The surface this nanobody covered on its target, a single-stranded DNA-binding protein from Bacteroidales, was made of several β-strands and the loops beside them, including a stretch near the C-terminus rich in acidic residues and tyrosines. Every structure and every verdict on binding here came from prediction, and none from measurement.

The target sequence was: MEQLNRIELRGNVGSVRLQAVGDKQVAKLTVATNYIYKGKDGEAVIETTWHNVTAWEGKNIANLSKVEKGDKVHILGRLRNQKFIGNDGVERTAYDVLASKLEILDEDEYLQYES

The starting nanobody was: QVQLQESGGGLVQPGSSLRLSCAASGFDLDYYYLHWVRQAPGKGPEWVSIIIHLFRIKNYATSVKGRFSISRDNPSKTLYLQMNSLRPEDSAVYYCARKPMGGRTRIVTPEGIDYRGQGTQVTVSS

Predicted starting complex, target first:
């Protein structure tokens, strides 16, 4: 059976850390996605999820030096985890999305949701 | 230190307009849901409006939709509430408030506010 690990995100950039590694650039982003729904009392609830995204410069990746806080982005990639030992000796797991596509979207207008 | 300082309230006649201001400092506004909440005498707090600039989201309580407009001036870190066609039932102390982003957050209630200012009084009376 063919394996599948595919993540698709459309959300807003919270932070960007750009780093040069040799002659290539890599960006570490945070990207927020929102899910808005009515709670059981009928009131609007927003569920905000922050995603860690790693994007290397390359084909299908927008110019990383142009990615800014607040940008709306469309990302395709795969989910990764990394286990590591912290300075306190405790094992932890970090999760990120390794981007295979990253596109900056031209959408700047405020949205209103029906309540 | 976190500060939210409201201003712009006053005594006006029905049908008038007012613009409330909220000067914010001591935190990154982009990581909070910013709200206007109001409280009339003898009533509990009532959510009025939300702005989430990072996500390009605005919303309003049904009672004020079409009459009130929330906005934010990023350079001055100032939140505004433009109130048009004011009615006597809009009379209240208006508070600028924030809720931390992340997880599940009720956005049409005053629940989850971790900081609000001192408030500014709006009185609509003929």
């Amino acid at each position: 059976m063919e394996q599948l690990n595919r993540i698709e995100l459309r959300g807003n950039v919270g932070s960007v850390r750009l780093q040069a590694v040799g002659d290539k650039q890599v960006a570490k982003l945070t990207v927020a996605t929102n899910y808005i729904y009515k709670g059981k009392d009928g009131e609007a609830v927003i569920e905000t999820t922050w995603h860690n995204v790693t994007a290397w410069e390359g084909k299908n990746i927008a110019n990383l030096s142009k990615v800014e806080k607040g940008d709306k982005v469309h990302i395709l990639g795969r989910l990764r985890n990394q286990k590591f030992i912290g300075n306190d000796g405790v094992e932890r797991t970090a999760y990120d999305v390794l981007a295979s596509k990253l596109e900056i979207l031209d959408e700047d207008e405020y949205l209103q949701y029906e309540s | 230190q976190v500060q939210l300082q409201e201003s712009g309230g006053g005594l006006v006649q029905p049908g008038s307009s007012l613009r409330l201001s909220c000067a914010a400092s001591g935190f990154d506004l982009d990581y909070y849901y910013l709200h206007w909440v109001r409280q009339a005498p003898g009533k509990g707090p009532e959510w009025v409006s939300i702005i989430i600039h990072l996500f390009r989201i605005k919303n309003y309580a049904t009672s004020v939709k079409g009459r009130f407009s929330i906005s934010r001036d990023n350079p001055s870190k100032t939140l505004y509430l433009q109130m048009n066609s004011l009615r006597p039932e809009d009379s209240a102390v208006y508070y600028c408030a924030r809720k931390p982003m992340g997880g599940r957050t009720r956005i049409v209630t005053p629940e989850g506010i971790d900081y609000r200012g001192q408030g500014t009084q709006v009185t609509v009376s003929s």

Residues are numbered sequentially along each chain, without an antibody numbering scheme. In the starting model, CDR1 lay against target Lys69, CDR2 reached from the strands to the C-terminal stretch, and CDR3 paired its backbone with the target strand running from Ala44 to Thr48. Each variant was ranked against the parent sequence, meaning the best design up to that point.

The first trial examined L54M in CDR2, and the predicted binding was on a par with the parent sequence. Binder Leu54 had rested against target Asn12 and Trp50, with a hydrogen bond from its backbone to Asn12. Methionine kept both interactions with Asn12 but let go of Trp50, suggesting that another medium-sized nonpolar side chain could serve here. Leucine was retained.

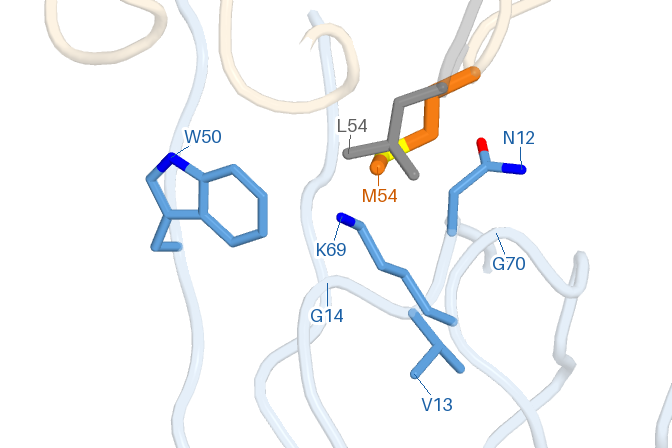
L54M is shown with the old side chain in gray, the new one in orange, and target residues including Asn12 and Trp50 in blue. The close-ups each come from a single predicted structure, whose polar contacts are dashed; the text goes by what most predictions agree on, which may be fewer bonds.

Together, I51L and R56M in the binder were expected to lower affinity. Both original residues had leaned on target Tyr110, and binder Arg56 had also formed a salt bridge with target Asp108. The variant could not be placed reliably on the target. Removing a positive charge beside an acidic loop was a plausible cost, but the effects of the two mutations could not be separated, and both were dropped.

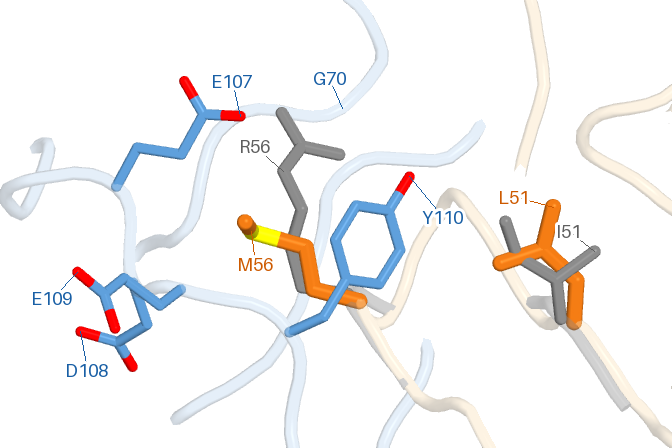
I51L and R56M are shown with target Glu107, Asp108, Glu109 and Tyr110.

The binder with L54Y underperformed the parent sequence in the prediction. No trustworthy model of the complex emerged, so there were no new contacts to inspect. A rigid aromatic ring may have been too bulky for the place leucine occupied beside target Asn12 and Trp50.

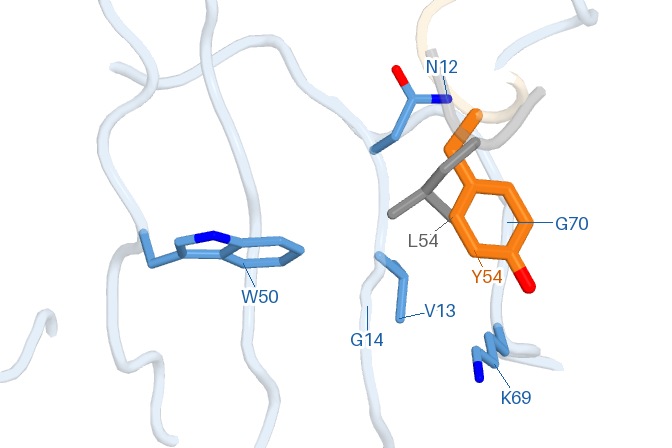
L54Y is shown among target Asn12, Trp50, Lys69 and Gly70.

K58I was predicted to stabilize the complex. Binder Lys58 had lain against target Tyr110 while its backbone hydrogen-bonded to that of target Leu111. Isoleucine preserved both interactions and also touched target Gln112, while binder Ile107 gained contact with target Tyr113. A β-branched side chain favors an extended backbone, so it may have supported this pairing as well as supplying nonpolar surface. K58I entered the parent sequence.

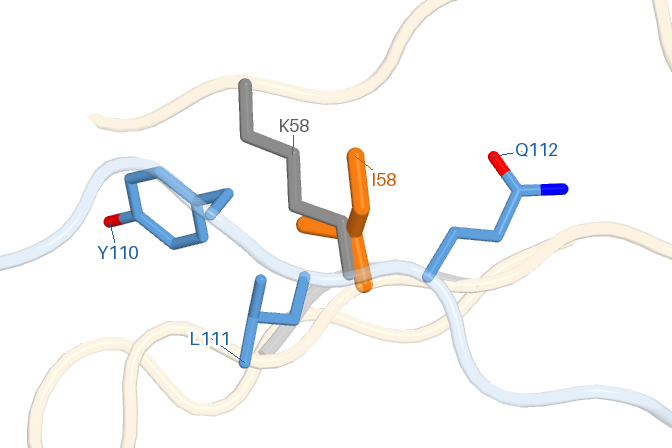
K58I is shown beside target Tyr110, Leu111 and Gln112.

The next trial examined L54I with G103P, and the computed binding was about level with the parent sequence. Binder residue 54 kept its backbone hydrogen bond to target Asn12, but its side chain contacted target Lys69 in place of Trp50. In CDR3, proline maintained glycine's backbone bond to target Thr48, although binder Tyr33 lost its own hydrogen bond to that residue. Neither mutation was adopted from this trial.

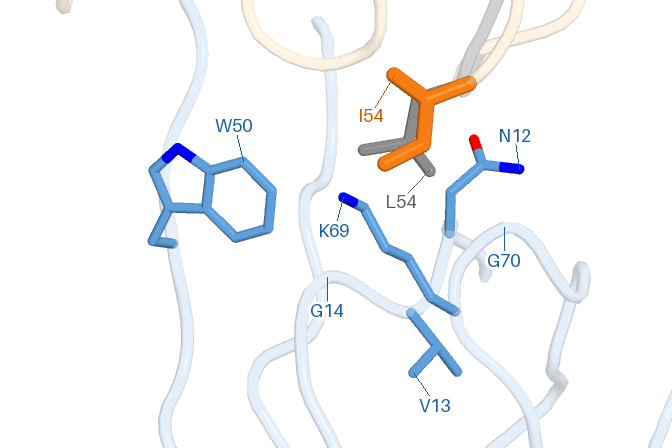
L54I is shown with target Asn12, Trp50 and Lys69.

L54E in the binder was expected to lower affinity sharply. Leucine had been nestled against target Trp50, whereas the glutamate variant had no dependable bound arrangement. Stripping water from a carboxylate is costly, which may explain why a charge suited this spot so much less than leucine or methionine did. The mutation was discarded.

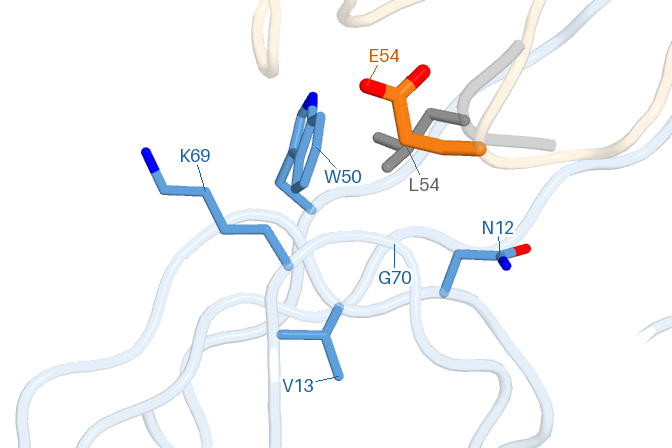
L54E is shown near target Asn12, Val13, Trp50 and Lys69.

The binder with G103P and V108E was predicted to outbind the parent sequence by a wide margin. Binder Val108 had touched target Glu43 and Ala44. Glutamate kept the Ala44 contact, left Glu43, and reached target Tyr113 and Ser115, hydrogen-bonding to both. Binder Pro103 again held the backbone bond to target Thr48, and binder Phe55 gained contact with target Trp50.

Hydroxyl groups are good partners for a carboxylate, while proline can stiffen a loop. The earlier neutral pair containing G103P hinted that glutamate mattered more, but neither mutation was tested alone. Both were carried forward.

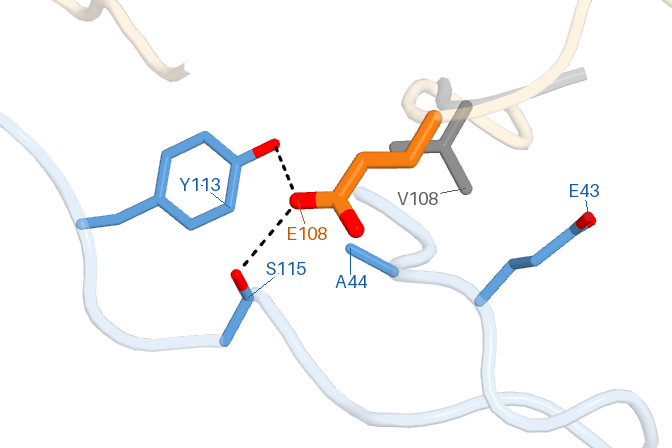
V108E is shown with target Glu43, Ala44, Tyr113 and Ser115.

Combining Y33W with F55L destabilized the modelled complex. Tryptophan touched target Ile46 just as tyrosine had. Binder Phe55, however, had spread across target Asn12, Ala32, Asn34, Ile46, Thr48 and Trp50, and leucine only grazed part of that patch. The smaller side chain probably covered the strands less well, though either mutation could have contributed to the loss. Neither was kept.

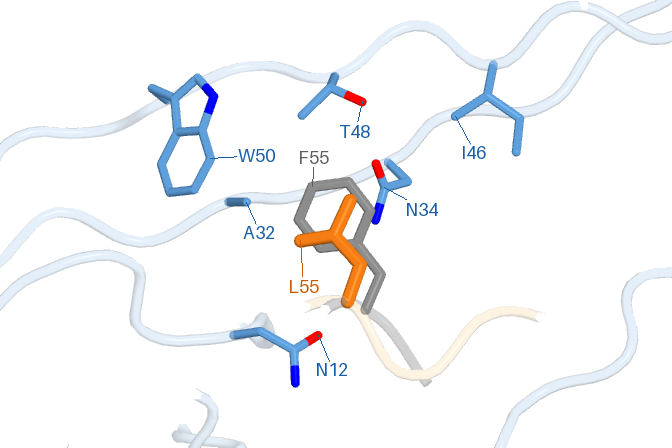
F55L is shown with target Asn12, Ala32, Asn34, Ile46, Thr48 and Trp50.

When I57F was examined, the result was a loss of predicted binding. Binder Ile57 had contacted target Tyr113, and phenylalanine extended this to target Asn34, Ile36 and Ile46. Neighboring binder Arg56 lost a hydrogen bond to the backbone of target Asp108, but the contacts did not clearly explain the result. Touching more of the target did not guarantee a better fit, and isoleucine stayed.

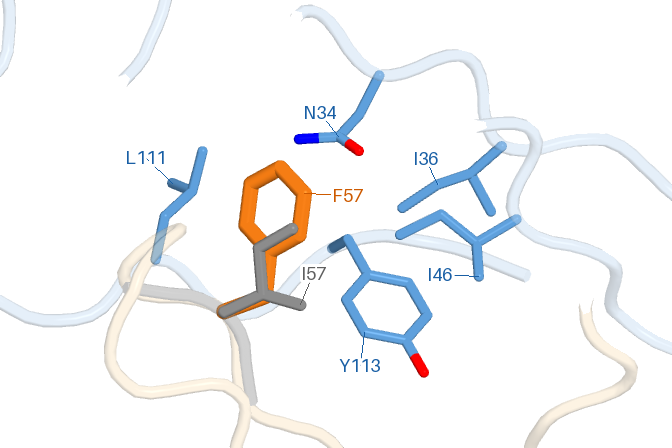
I57F is shown among target Asn34, Ile36, Ile46 and Tyr113.

K99T in CDR3 was expected to leave affinity intact. Neither lysine nor threonine made lasting contact with the target. Binder Glu111 came near the like-charged target Glu43, and binder Arg56 again lost its bond to the backbone of target Asp108, without evident net cost. The parent sequence kept its lysine.

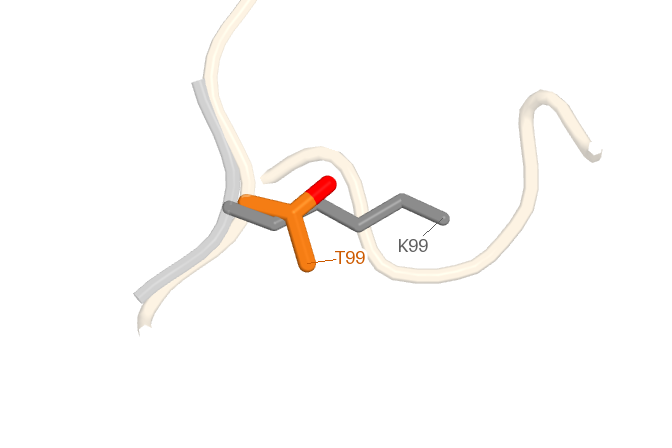
K99T is shown with no target residue close enough to be drawn.

The binder with H53V outbound the parent sequence in the prediction. Binder His53 had hydrogen-bonded to target Tyr110, which valine scarcely reached. Meanwhile, binder Arg56 exchanged its hydrogen bond to the backbone of target Asp108 for one to the backbone of target Gly70. The direct contacts did not account for the gain, though valine may have let CDR2 settle more favorably. H53V joined the parent sequence.

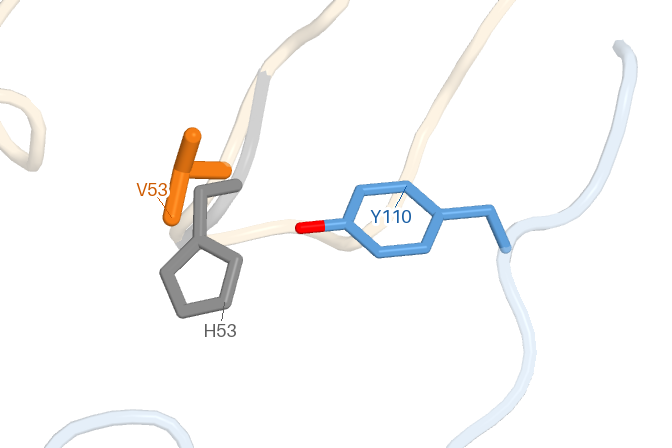
H53V is shown beside target Tyr110.

L54Y, tried in this updated parent sequence, was predicted to destabilize the complex. Where leucine had touched target Trp50, tyrosine also contacted target Lys69 and Gly70 and hydrogen-bonded to the backbone of target Val13. However, binder Phe55 lost contact with target Ile46. The larger ring may have made room for itself at its neighbor's expense, and it was again set aside.

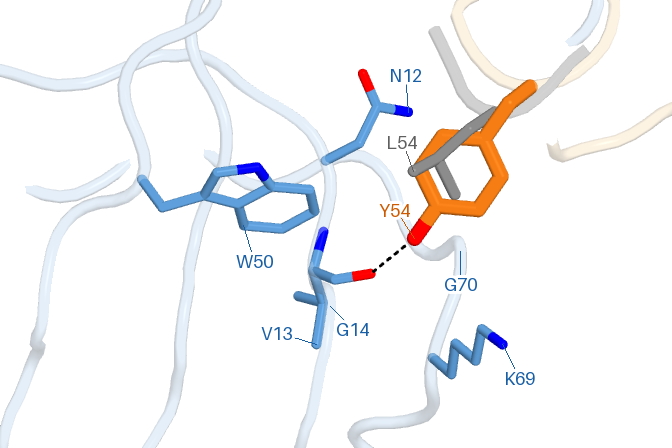
L54Y is shown with target Val13, Trp50, Lys69 and Gly70.

For the T105E variant, computed binding was much the same as for the parent sequence. Threonine and glutamate each engaged target Ile46 through a hydrogen bond between backbones, which probably explained why the side chain mattered little. Threonine remained.

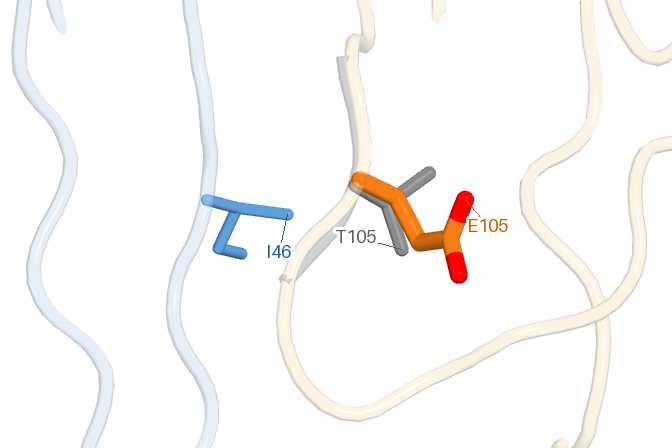
T105E is shown next to target Ile46.

R104L and E108I together were expected to lower affinity greatly. Binder Arg104 had formed a salt bridge with target Glu47 and a hydrogen bond with target Tyr37, whereas leucine merely lay against target Val45 and Glu47. At binder position 108, isoleucine gave up the hydrogen bond to target Tyr113 and sat by target Glu43 and Ala44. Both mutations replaced well-matched polar groups with hydrocarbon, a likely source of the loss, although their shares were unknown. The pair was rejected.

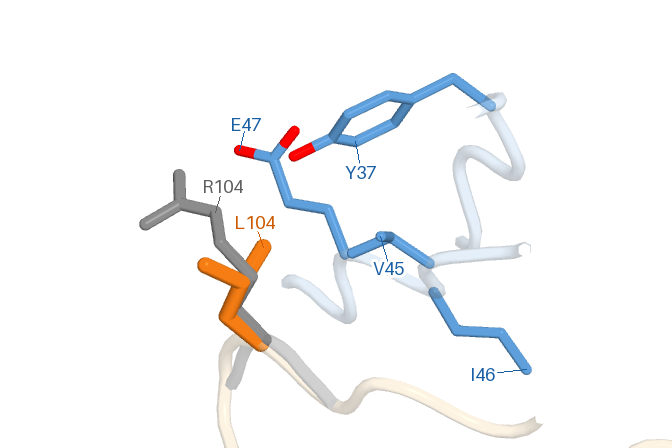
R104L is shown with target Tyr37, Val45, Ile46 and Glu47.

The binder with Y33R and T109Y fell far short of the parent sequence in predicted binding. Binder Tyr33 had covered target Ile46, but arginine only brushed that residue and target Thr48, and binder Phe55 also lost touch with Ile46. Tyrosine at binder position 109 made fuller contact with target Glu43 than threonine had. Uncovering a nonpolar target residue and setting a charge beside it may have hurt, but the trial isolated neither mutation, and both were dropped.

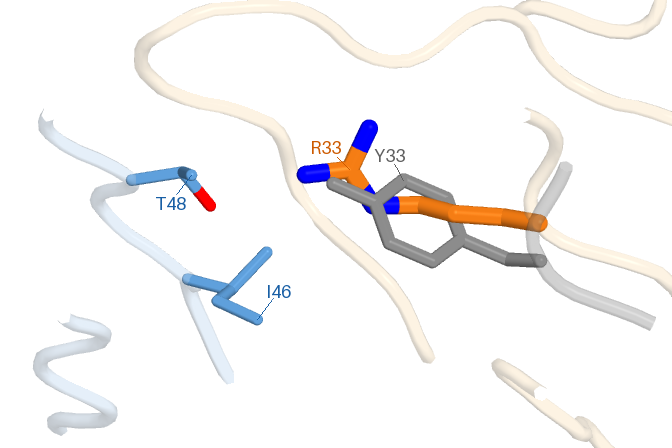
Y33R is shown with target Ile46 and Thr48.

Y33W on its own destabilized the modelled complex. Tryptophan still reached target Ile46, but binder Phe55 no longer did, and binder Asn59 lost hydrogen bonds to target Gln112 and Ser115. The larger ring may have disturbed the seating of CDR2. This result also cautioned against blaming F55L alone for the earlier paired loss. Tyrosine was kept.

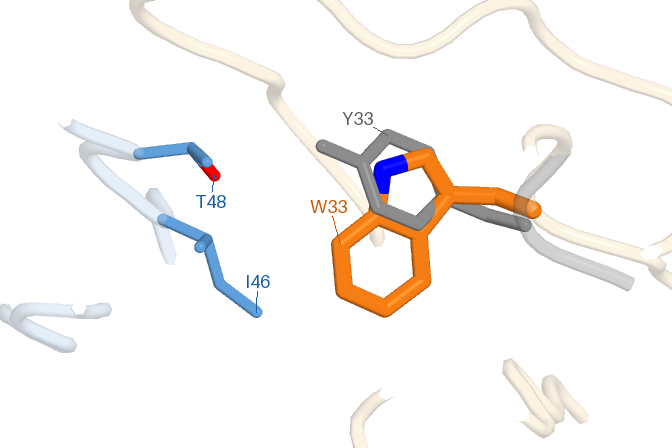
Y33W is shown beside target Ile46 and Thr48.

Examining F55W gave a large loss of predicted binding relative to the parent sequence. Tryptophan retained phenylalanine's contacts with target Asn12, Ala32, Asn34 and Thr48 but missed Ile46, and binder Leu54 came away from target Trp50. Alongside the sparse contacts made by leucine, this suggested a site closely matched to the size and shape of phenylalanine. The mutation was not kept.

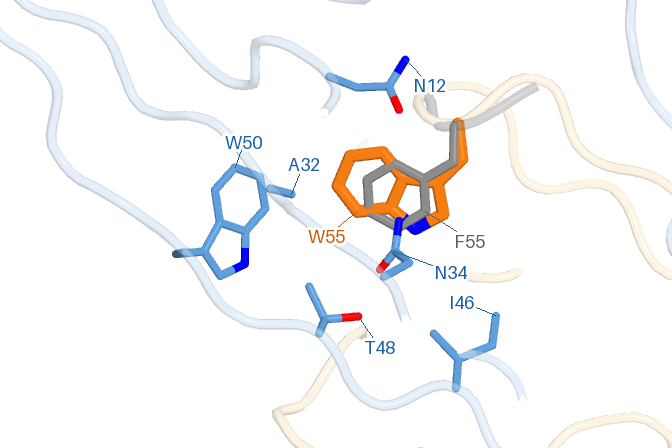
F55W is shown among target Asn12, Ala32, Asn34, Ile46, Thr48 and Trp50.

The best design overall carried H53V, K58I, G103P and V108E. It ranked far above the starting nanobody in predicted binding, and its interface was modelled with confidence.

Its sequence was: QVQLQESGGGLVQPGSSLRLSCAASGFDLDYYYLHWVRQAPGKGPEWVSIIIVLFRIINYATSVKGRFSISRDNPSKTLYLQMNSLRPEDSAVYYCARKPMGPRTRIETPEGIDYRGQGTQVTVSS

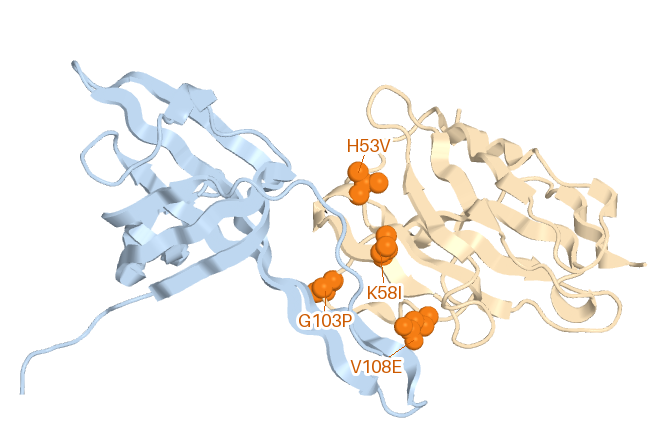
The whole final complex is shown with the target in pale blue, the binder in pale orange, and the side chains that differ from the start as orange spheres.

On this target's strands, the predictions favored closely fitted side chains: binder Phe55 over the patch around target Ala32 and Ile46, binder Tyr33 beside Ile46, and a medium-sized nonpolar residue at binder position 54, near target Trp50. Along the C-terminal stretch, they favored isoleucine at binder positions 57 and 58, with the backbone of 58 paired to the target, and valine over histidine at 53. CDR3 held its target strand through backbone hydrogen bonds, accommodating proline at 103 and either threonine or glutamate at 105.

Around that center, the favored design gave its charged residues suitable partners. Binder Asp28 and Asp30 met target Lys69, binder Arg56, Arg104 and Arg106 lay by acidic target residues, and binder Glu108 hydrogen-bonded to target Tyr113, although none of these was tested singly. The predictions argued against glutamate or tyrosine at binder position 54, tryptophan at 33 or 55, and phenylalanine at 57. Less directly, the paired trials argued against shrinking binder Phe55, placing arginine at 33, or trading the charges at 56, 104 and 108 for nonpolar side chains.